Target, a glutathione peroxidase from Rheinheimera (possibly a single domain of it): MNDTVKNDTARPELPDRLSVNPRSKHYVAAIFEHDIGIKLNGKERFDVEEYCISEGWVKVAAAKALDRRGQPLLMTLKGTVEAFYR

Starting design, an antibody Fv: VH: QVQLVQSGAEVKKPGASVKVSCKASGYTFTKYVMHWVRQAPGQGLEWMGYIDPENGETEYNQKFKDRVTMTRDTSTSTVYMELSSLRSEDTAVYYCARAEEDPLLIRYWGQGTLVTVSS VL: DVVMTQSPLSLPVTLGQPASISCRSSQSLLLIGTGQLLHWFQQRPGQSPRRLIYKASNRSSGVPDRFSGSGSGTDFTLKISRVEAEDVGVYYCSQGKRTPVTFGGGTKVEIK

Backbone model:
């Protein structure tokens, strides 16, 4: 079934959960070769570091809150998540 | 065409304040975040902060937060940056710069305003 | 803060020859909805900065195709395929992932 898409670098299906962290099991390098958008509750966000559609959340850096290594903590924002290719 | 036109050069003494203006035209003023970035003579670029002109919300570089104030006037499509307690190291060209829909994605720059602080 | 390190700081080039500028960030510049948040600006002598490349590899409108950007994560490159006299100036990389917005130290391109 490889000819269902004529595929000039066919876009991978966007997963239910995706992370920018290369140590996460939800990291999928091939997806980041494409331009994608994320909406939370119908409004586009530009600061998403991880999302999960089925659980209904995104993770973003928390302003001024730091973890034990001095990196910004991630906070979870709940709502309806849409991921799409531009 | 997007234009960002800044106020003219200023000479100030240490301890004074300066207020630089940036008048925007060619787009919907309240739609895009406006940044301020400065450049000391012969040096690189240093981010000072931004203002969202729709609601007046700001974020400042921690380095300047006690001395910088950014405001806007939607009736004149103008943003302002005021820097107080000036020191000689504040001598720089000050730029306004407009973002795209992504608020941290800078695209258009004003012509710059030279502020000279000397005793 | 995300530290941006450029090399070289000074880049004398011969007209018509290629030039390459490196930029390294202290943290990955990847975000899901926006890609690689690394941008390149050119500042010609006496002028304001001008955006050349955004999101690592996209040329801004009006930028000649001799300019190209590449890279991902923490390592990025700006290339000029054939340097022209008008390309003299200082080039800055910048990250747009987190505040404060930070810039590399600049690379001064000169004709030798």
């Amino acid at each position: 079934m490889n000819d269902t898409v004529k595929n000039d670098t066919a876009r991978p299906e966007l997963p239910d959960r995706l992370s920018v962290n290369p140590r996460s099991k939800h990291y999928v390098a091939a997806i980041f070769e494409h331009d994608i958008g994320i909406k939370l509750n119908g409004k586009e966000r530009f600061d998403v570091e991880e999302y999960c559609i089925s659980e209904g959340w995104v993770k973003v850096a928390a302003a001024k809150a730091l973890d034990r290594r001095g990196q910004p903590l991630l906070m979870t924002l709940k709502g309806t998540v849409e991921a799409f290719y531009r | 065409q997007v234009q960002l036109v800044q106020s003219g050069a200023e000479v100030k003494k240490p301890g004074a304040s300066v207020k630089v203006s940036c008048k925007a035209s060619g787009y919907t003023f309240t739609k895009y975040v406006m940044h301020w970035v400065r450049q000391a003579p012969g040096q690189g670029l240093e981010w000072m902060g931004y203002i969202d002109p729709e609601n007046g919300e700001t974020e400042y570089n921690q380095k300047f937060k006690d001395r910088v104030t950014m405001t806007r006037d939607t009736s004149t499509s103008t943003v302002y940056m005021e820097l107080s307690s000036l020191r000689s190291e504040d001598t720089a060209v000050y730029y306004c710069a407009r973002a795209e829909e992504d608020p941290l994605l800078i695209r258009y720059w004003g012509q710059g305003t030279l502020v000279t602080v000397s005793s | 803060d995300v530290v941006m390190t450029q090399s070289p700081l000074s880049l004398p080039v011969t007209l018509g020859q290629p030039a390459s500028i490196s930029c390294r960030s202290s943290q990955s510049l990847l975000l899901i909805g926006t890609g690689q948040l690394l941008h390149w600006f050119q500042q010609r002598p006496g002028q304001s900065p001008r955006r050349l490349i955004y999101k690592a590899s996209n040329r801004s409108s009006g930028v000649p195709d001799r300019f190209s950007g590449s890279g991902s994560g923490t390592d990025f490159t700006l290339k000029i395929s054939r340097v022209e006299a008008e390309d003299v100036g200082v080039y800055y990389c910048s990250q747009g992932k987190r505040t404060p917005v930070t810039f590399g130290g600049g690379t001064k391109v000169e004709i030798k």

Binder residues are marked heavy or light and numbered sequentially along each chain, without an antibody numbering scheme. All structures and outcomes here are computed, and no binding has been tested experimentally.

The site includes target strand residues L18, S19, I38 and V48 to Y51, helix residue F32, and loop residues V20, F46 and D47. CDR-L1 lies across it, CDR-H3 meets target F46, and light R98 of CDR-L3 forms a salt bridge with target E49.

## Variant 1: light L37Q

Problem: Light L37, in CDR-L1, makes no lasting contact with the target. What does the polar mutation L37Q do?

Solution: It gives a predicted gain and is carried forward. Glutamine makes no lasting contact either, and light Q27 loses its hydrogen bond to target Q71. The contacts do not explain the improvement.

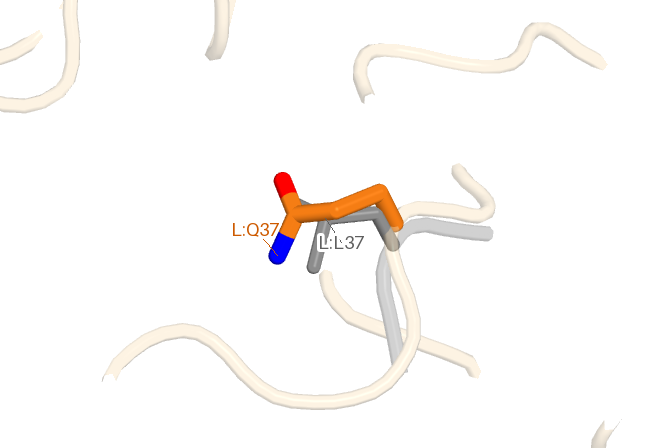
Light L37Q, with no target residue near enough to draw; close-ups show the old side chain gray, the new one orange and target residues blue. In every panel, a dashed line is a polar contact in that particular model; the text follows the consensus of the predictions, so the two can differ.

## Variant 2: light L30F

Problem: Light L30 rests against target V20 and F32. How does an aromatic ring fare here, in L30F?

Solution: The predicted loss is large, so leucine stays. Phenylalanine reaches the same hydrophobic partners, which suggests that its broad, rigid ring fits them less well.

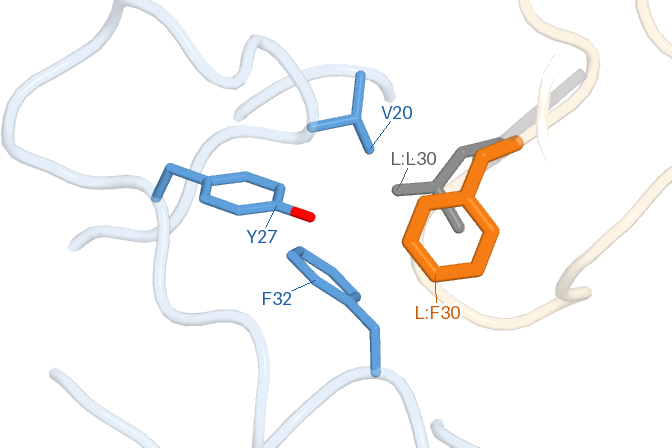
Light L30F with target V20, Y27 and F32.

## Variant 3: light I32M

Problem: Light I32 nestles among target L18, S19, V20, F32, I36, I38 and V48 to Y51, and its backbone hydrogen-bonds to that of target V48. What follows from I32M?

Solution: The mutation is computed to be strongly unfavorable and is dropped. Methionine keeps the backbone bond but loses target I36 and E49, while light G33 gains a backbone bond to target I36. Compact, branched isoleucine probably fills this pocket better than a long, flexible chain.

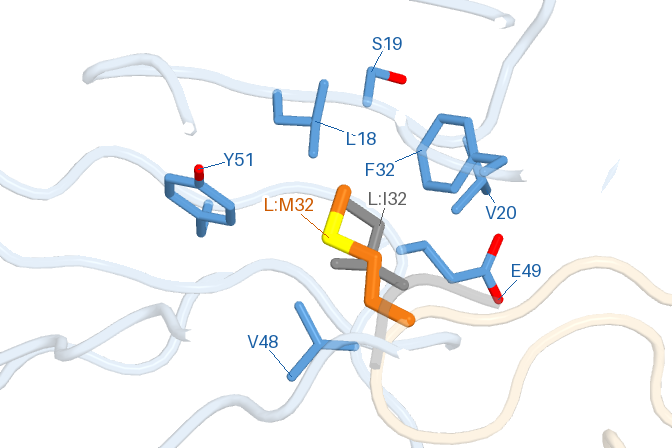
Light I32M with target L18, S19, V20, F32, V48, E49 and Y51.

## Variant 4: heavy E101P and light L31I

Problem: Heavy E101, in CDR-H3, sits near the similarly charged target E44, and light L31 lies against target D47 and E49. What happens with heavy E101P and light L31I together?

Solution: The pair is predicted to be harmful, and neither is kept. Proline removes the charge and only grazes target F46, while isoleucine retains leucine's partners. Either could strain its loop, so the cost cannot be assigned to one.

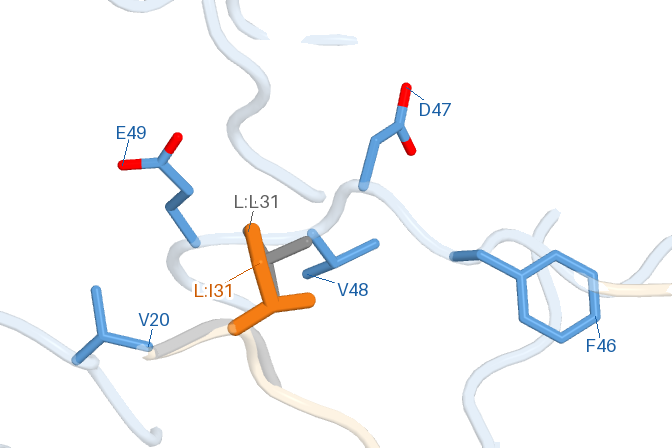
Light L31I with target V20, F46, D47, V48 and E49.

## Variant 5: heavy E101R and light Y54Q

Problem: Heavy E101R reverses the charge near target E44. Light Y54Q changes a framework residue with no persistent target contact. How does the combination compare with the best design so far?

Solution: It is computed to be about neutral and is not adopted. Arginine forms a salt bridge with target E44, light Q54 stays off the target, and light Q27 regains its bond to target Q71. The new bridge may be worth little, or the framework mutation may offset it.

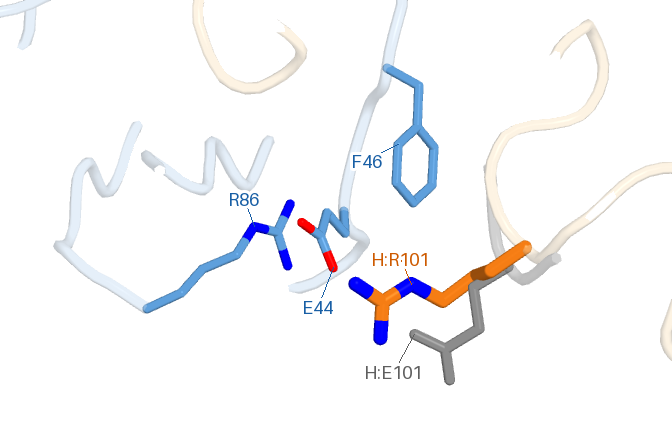
Heavy E101R with target E44, F46 and R86.

## Variant 6: heavy D52N and light I32M

Problem: Heavy D52, in CDR-H2, has no regular target partner, whereas light I32 occupies the pocket around target V20, F32 and I38. What comes of combining heavy D52N with light I32M?

Solution: A large predicted loss rules the pair out. Asparagine finds no partner, and methionine again loses target I36. Light G33 gains hydrogen bonds to target I36 and R86, and heavy E101 meets target F46, but these do not compensate. Light I32M is the likely cause, since it was similarly costly alone.

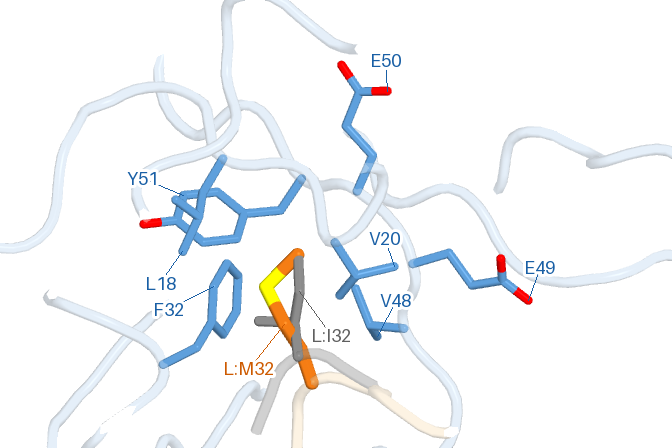
Light I32M with target L18, V20, F32, V48, E49, E50 and Y51.

## Variant 7: light L30W

Problem: Light L30W puts tryptophan where leucine meets target V20 and F32. What is the effect?

Solution: It is predicted to be very harmful, and leucine remains. Tryptophan touches the same residues, as phenylalanine did. Together the results suggest that this hydrophobic patch accommodates bulky rings poorly.

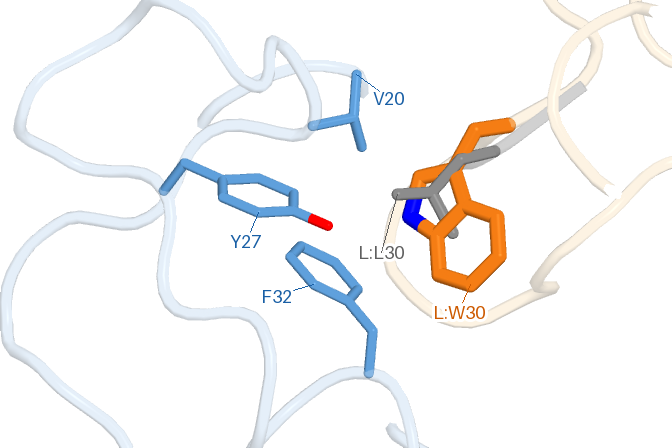
Light L30W with target V20, Y27 and F32.

## Variant 8: light N58E

Problem: Light N58, in CDR-L2, holds no lasting contact with the target. Does the negative charge of N58E matter?

Solution: The mutation is predicted to be harmless but no better, and is left out. Glutamate also finds no consistent partner, which probably explains the indifference.

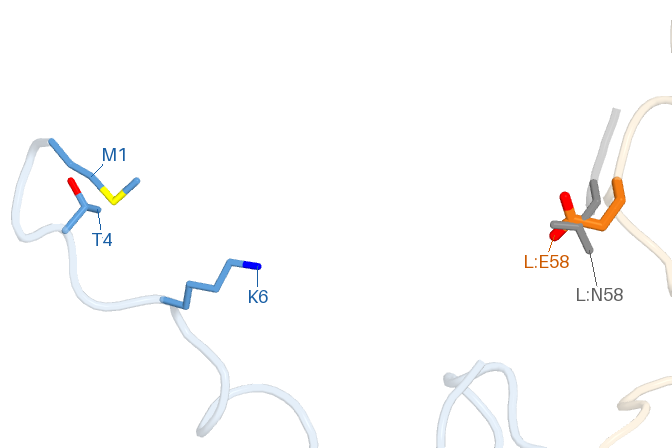
Light N58E with target M1, T4 and K6.

## Variant 9: light S57I

Problem: Neighboring light S57 also stays clear of the target. What does the hydrophobic mutation S57I bring?

Solution: The prediction is essentially unchanged, so serine stays. Isoleucine does not engage the target, and added hydrophobic surface presumably offers little without something to bury it against.

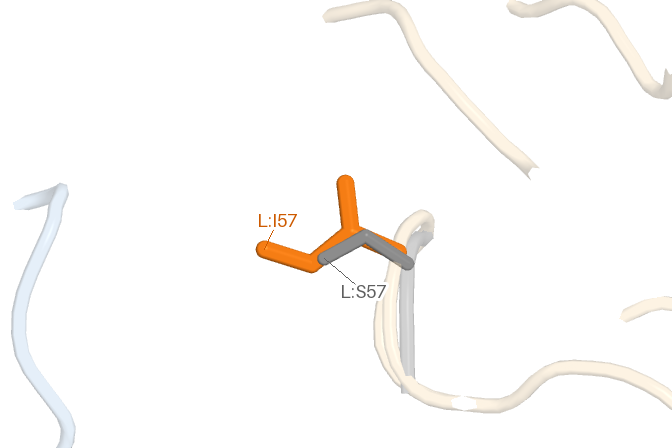
Light S57I, with no target residue near enough to draw.

## Variant 10: light G33E

Problem: In the best design so far, light G33 only brushes target D35 to I38 and R86. How does G33E fare?

Solution: It is computed to be highly unfavorable and is discarded. Glutamate contacts target G37 and F46 and forms a salt bridge with target R86, but also approaches the negative target E44. Repulsion, crowding or the loss of glycine's backbone freedom may outweigh the bridge.

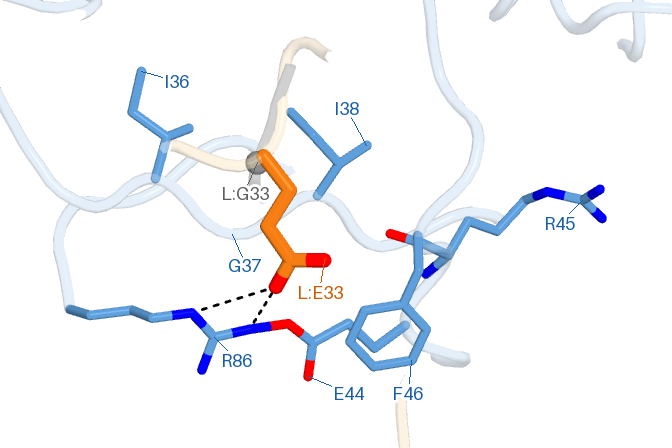
Light G33E with target I36, G37, I38, E44, R45, F46 and R86.

## Variant 11: light T34G

Problem: Light T34 leans on target F46. What happens when T34G removes its side chain?

Solution: The mutation is predicted to be helpful and joins light L37Q in the best design so far. Glycine has only slight contact with target F46. The benefit may come from letting the loop settle more easily beside that ring.

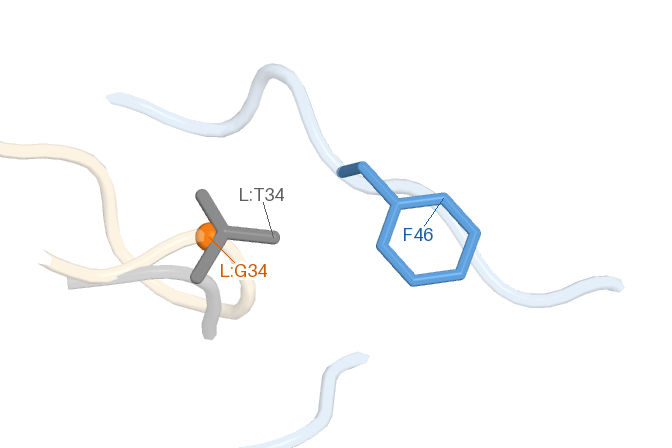
Light T34G with target F46.

## Variant 12: light L31F

Problem: Light L31 lies against target D47 and E49. What does the larger side chain of L31F do?

Solution: The result is a large predicted loss, and leucine is retained. Phenylalanine adds contact with target F46, and light K97 gains a salt bridge with target E49. Despite these additions, the ring may displace the loop from its preferred fit.

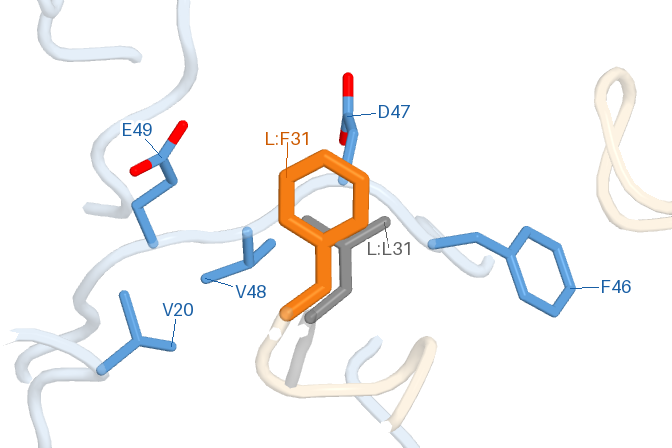
Light L31F with target V20, F46, D47, V48 and E49.

## Variant 13: light L30M

Problem: Light L30M offers an unbranched side chain to leucine's partners, target V20 and F32. How does it compare?

Solution: It is computed to be roughly equivalent and is not taken up. Methionine keeps both partners, light G34 gains a backbone bond to target F46, and light I32 loses touch with target E50. A flexible chain of about leucine's size apparently fits where rings do not.

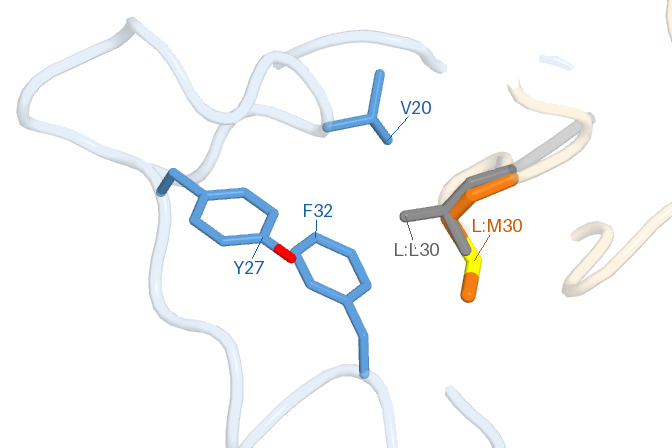
Light L30M with target V20, Y27 and F32.

## Variant 14: heavy D102L and light L31I

Problem: Heavy D102 rests against target F46, and light L31 against target D47 and E49. What results from heavy D102L with light L31I?

Solution: Together they are predicted to be very harmful, and both are dropped. Heavy L102 still meets target F46, but light I31 loses its hold on target D47 and E49 and merely skims V20, F46 and V48. Light K97 gains a salt bridge to target E49. Light L31I has now appeared in two unfavorable pairs, which makes it suspect, although it has not been tried alone.

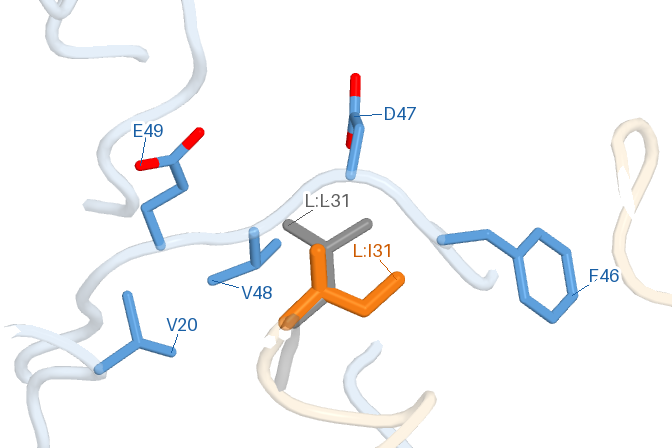
Light L31I with target V20, F46, D47, V48 and E49.

## Variant 15: heavy E101K and heavy L105T

Problem: Heavy E101 now touches target F46 while remaining near target E44. Heavy L105, also in CDR-H3, has no stable target contact. What do E101K and L105T do together?

Solution: The pair is computed to be favorable, and both are carried forward. Lysine keeps the contact with target F46, threonine stays off the target, and light G34 gains a backbone bond to target F46. Relief of repulsion from target E44 is plausible, but the earlier proline and arginine variants also removed that charge without a net gain. Each included a second mutation, so the credit remains unresolved.

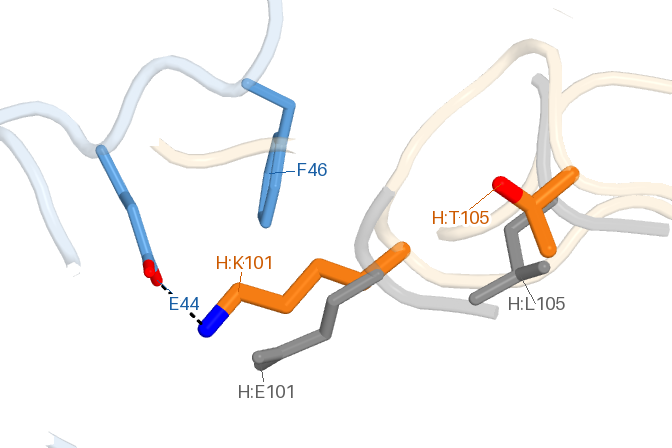
Heavy E101K and L105T with target E44 and F46.

## Variant 16: light L31F and light G33A

Problem: Light L31 contacts target D47 and E49, and the backbone of light G33 now hydrogen-bonds to target R86. How do L31F and G33A fare together?

Solution: They bring a large predicted loss and are set aside. Phenylalanine again adds target F46, while alanine contacts target G37 and loses the R86 bond. Light I32 and K97 pick up target E49, but heavy K101 and light G34 lose their links to target F46. Light L31F was very costly alone, so alanine's share is unknown.

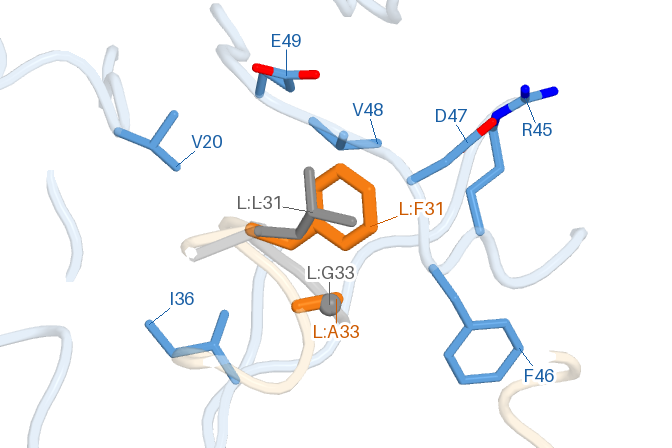
Light L31F and G33A with target V20, I36, R45, F46, D47, V48 and E49.

## Variant 17: light G34D

Problem: Light G34 shares a backbone hydrogen bond with target F46. What is the effect of G34D?

Solution: The mutation is computed to be strongly unfavorable, so glycine stays. Aspartate presses against target F46 without that bond, and light I32 gains contact with target E49. Since glycine also outperformed threonine, a side chain here probably hinders the loop's approach, and a negative charge may add to the cost in this acidic region.

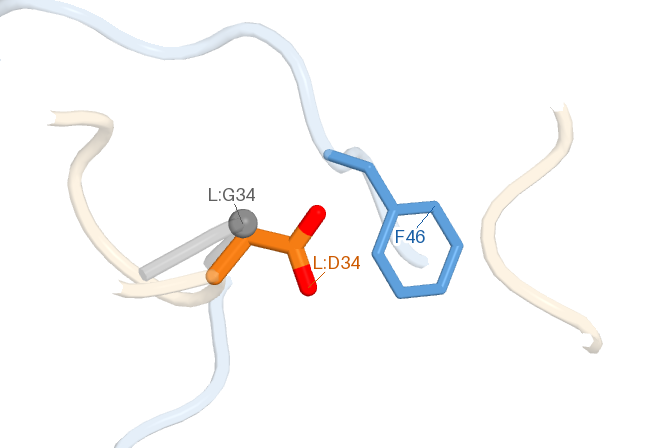
Light G34D with target F46.

## Variant 18: light Q27V

Problem: Light Q27 now only grazes target Q71. What does Q27V change?

Solution: It is predicted to make little difference and is not kept. Valine touches target Q71 just as lightly, and light R98 gains contact with target A61. This edge position seems to contribute little.

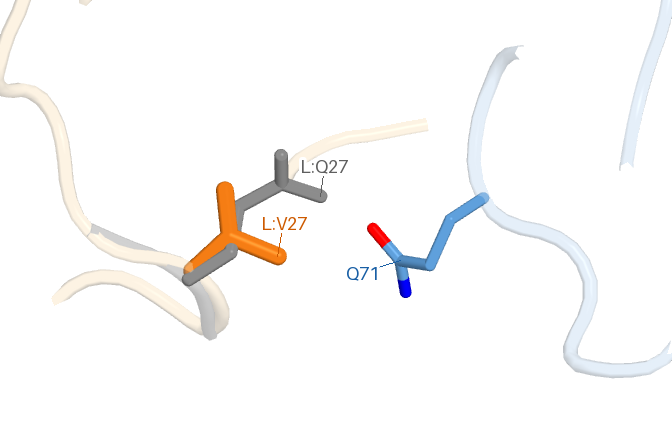
Light Q27V with target Q71.

## The final design

The best design overall is variant 15, carrying light L37Q and T34G with heavy E101K and L105T. It shows a large predicted gain over the start, and its interface is modelled with confidence.

Final sequence: VH: QVQLVQSGAEVKKPGASVKVSCKASGYTFTKYVMHWVRQAPGQGLEWMGYIDPENGETEYNQKFKDRVTMTRDTSTSTVYMELSSLRSEDTAVYYCARAEKDPLTIRYWGQGTLVTVSS VL: DVVMTQSPLSLPVTLGQPASISCRSSQSLLLIGGGQQLHWFQQRPGQSPRRLIYKASNRSSGVPDRFSGSGSGTDFTLKISRVEAEDVGVYYCSQGKRTPVTFGGGTKVEIK

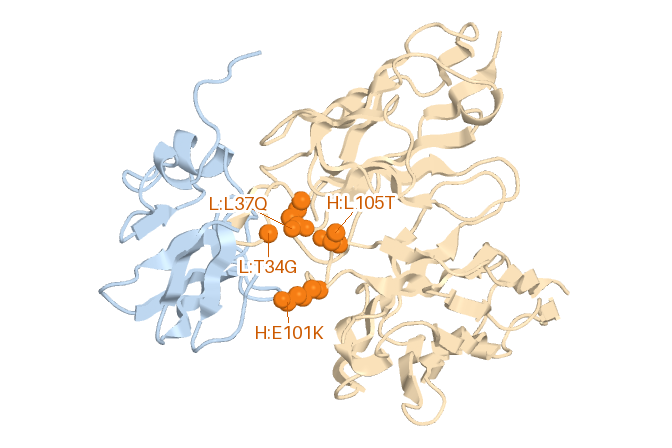
The final complex, with the target pale blue, the binder pale orange and side chains that differ from the start as orange spheres.

## What this target wants

The predictions favor a closely fitted CDR-L1. Light 32 is best as isoleucine, seated among target L18, V20, F32, I38, V48 and Y51, with its backbone bonded to V48. Light 30 needs a medium, nonaromatic hydrophobic side chain, leucine or methionine, against target V20 and F32. Light 31 does best as leucine, beside target D47 and E49. Glycines at light 33 and 34 allow backbone bonds to target R86 and F46.

Around this core, heavy K101 and D102 contact target F46, while light R98, never varied, pairs with target E49 and rests against P72. Lysine at heavy 101 is favored in combination with threonine at heavy 105, and glutamine at light 37 helps without lasting target contact. Light 27, 57 and 58 tolerate the mutations tried.

The predictions argue against aromatic rings at light 30 and 31, methionine at light 32, and acidic side chains at light 33 and 34. Extra contacts and salt bridges do not appear to make up for a poorer fit of this loop.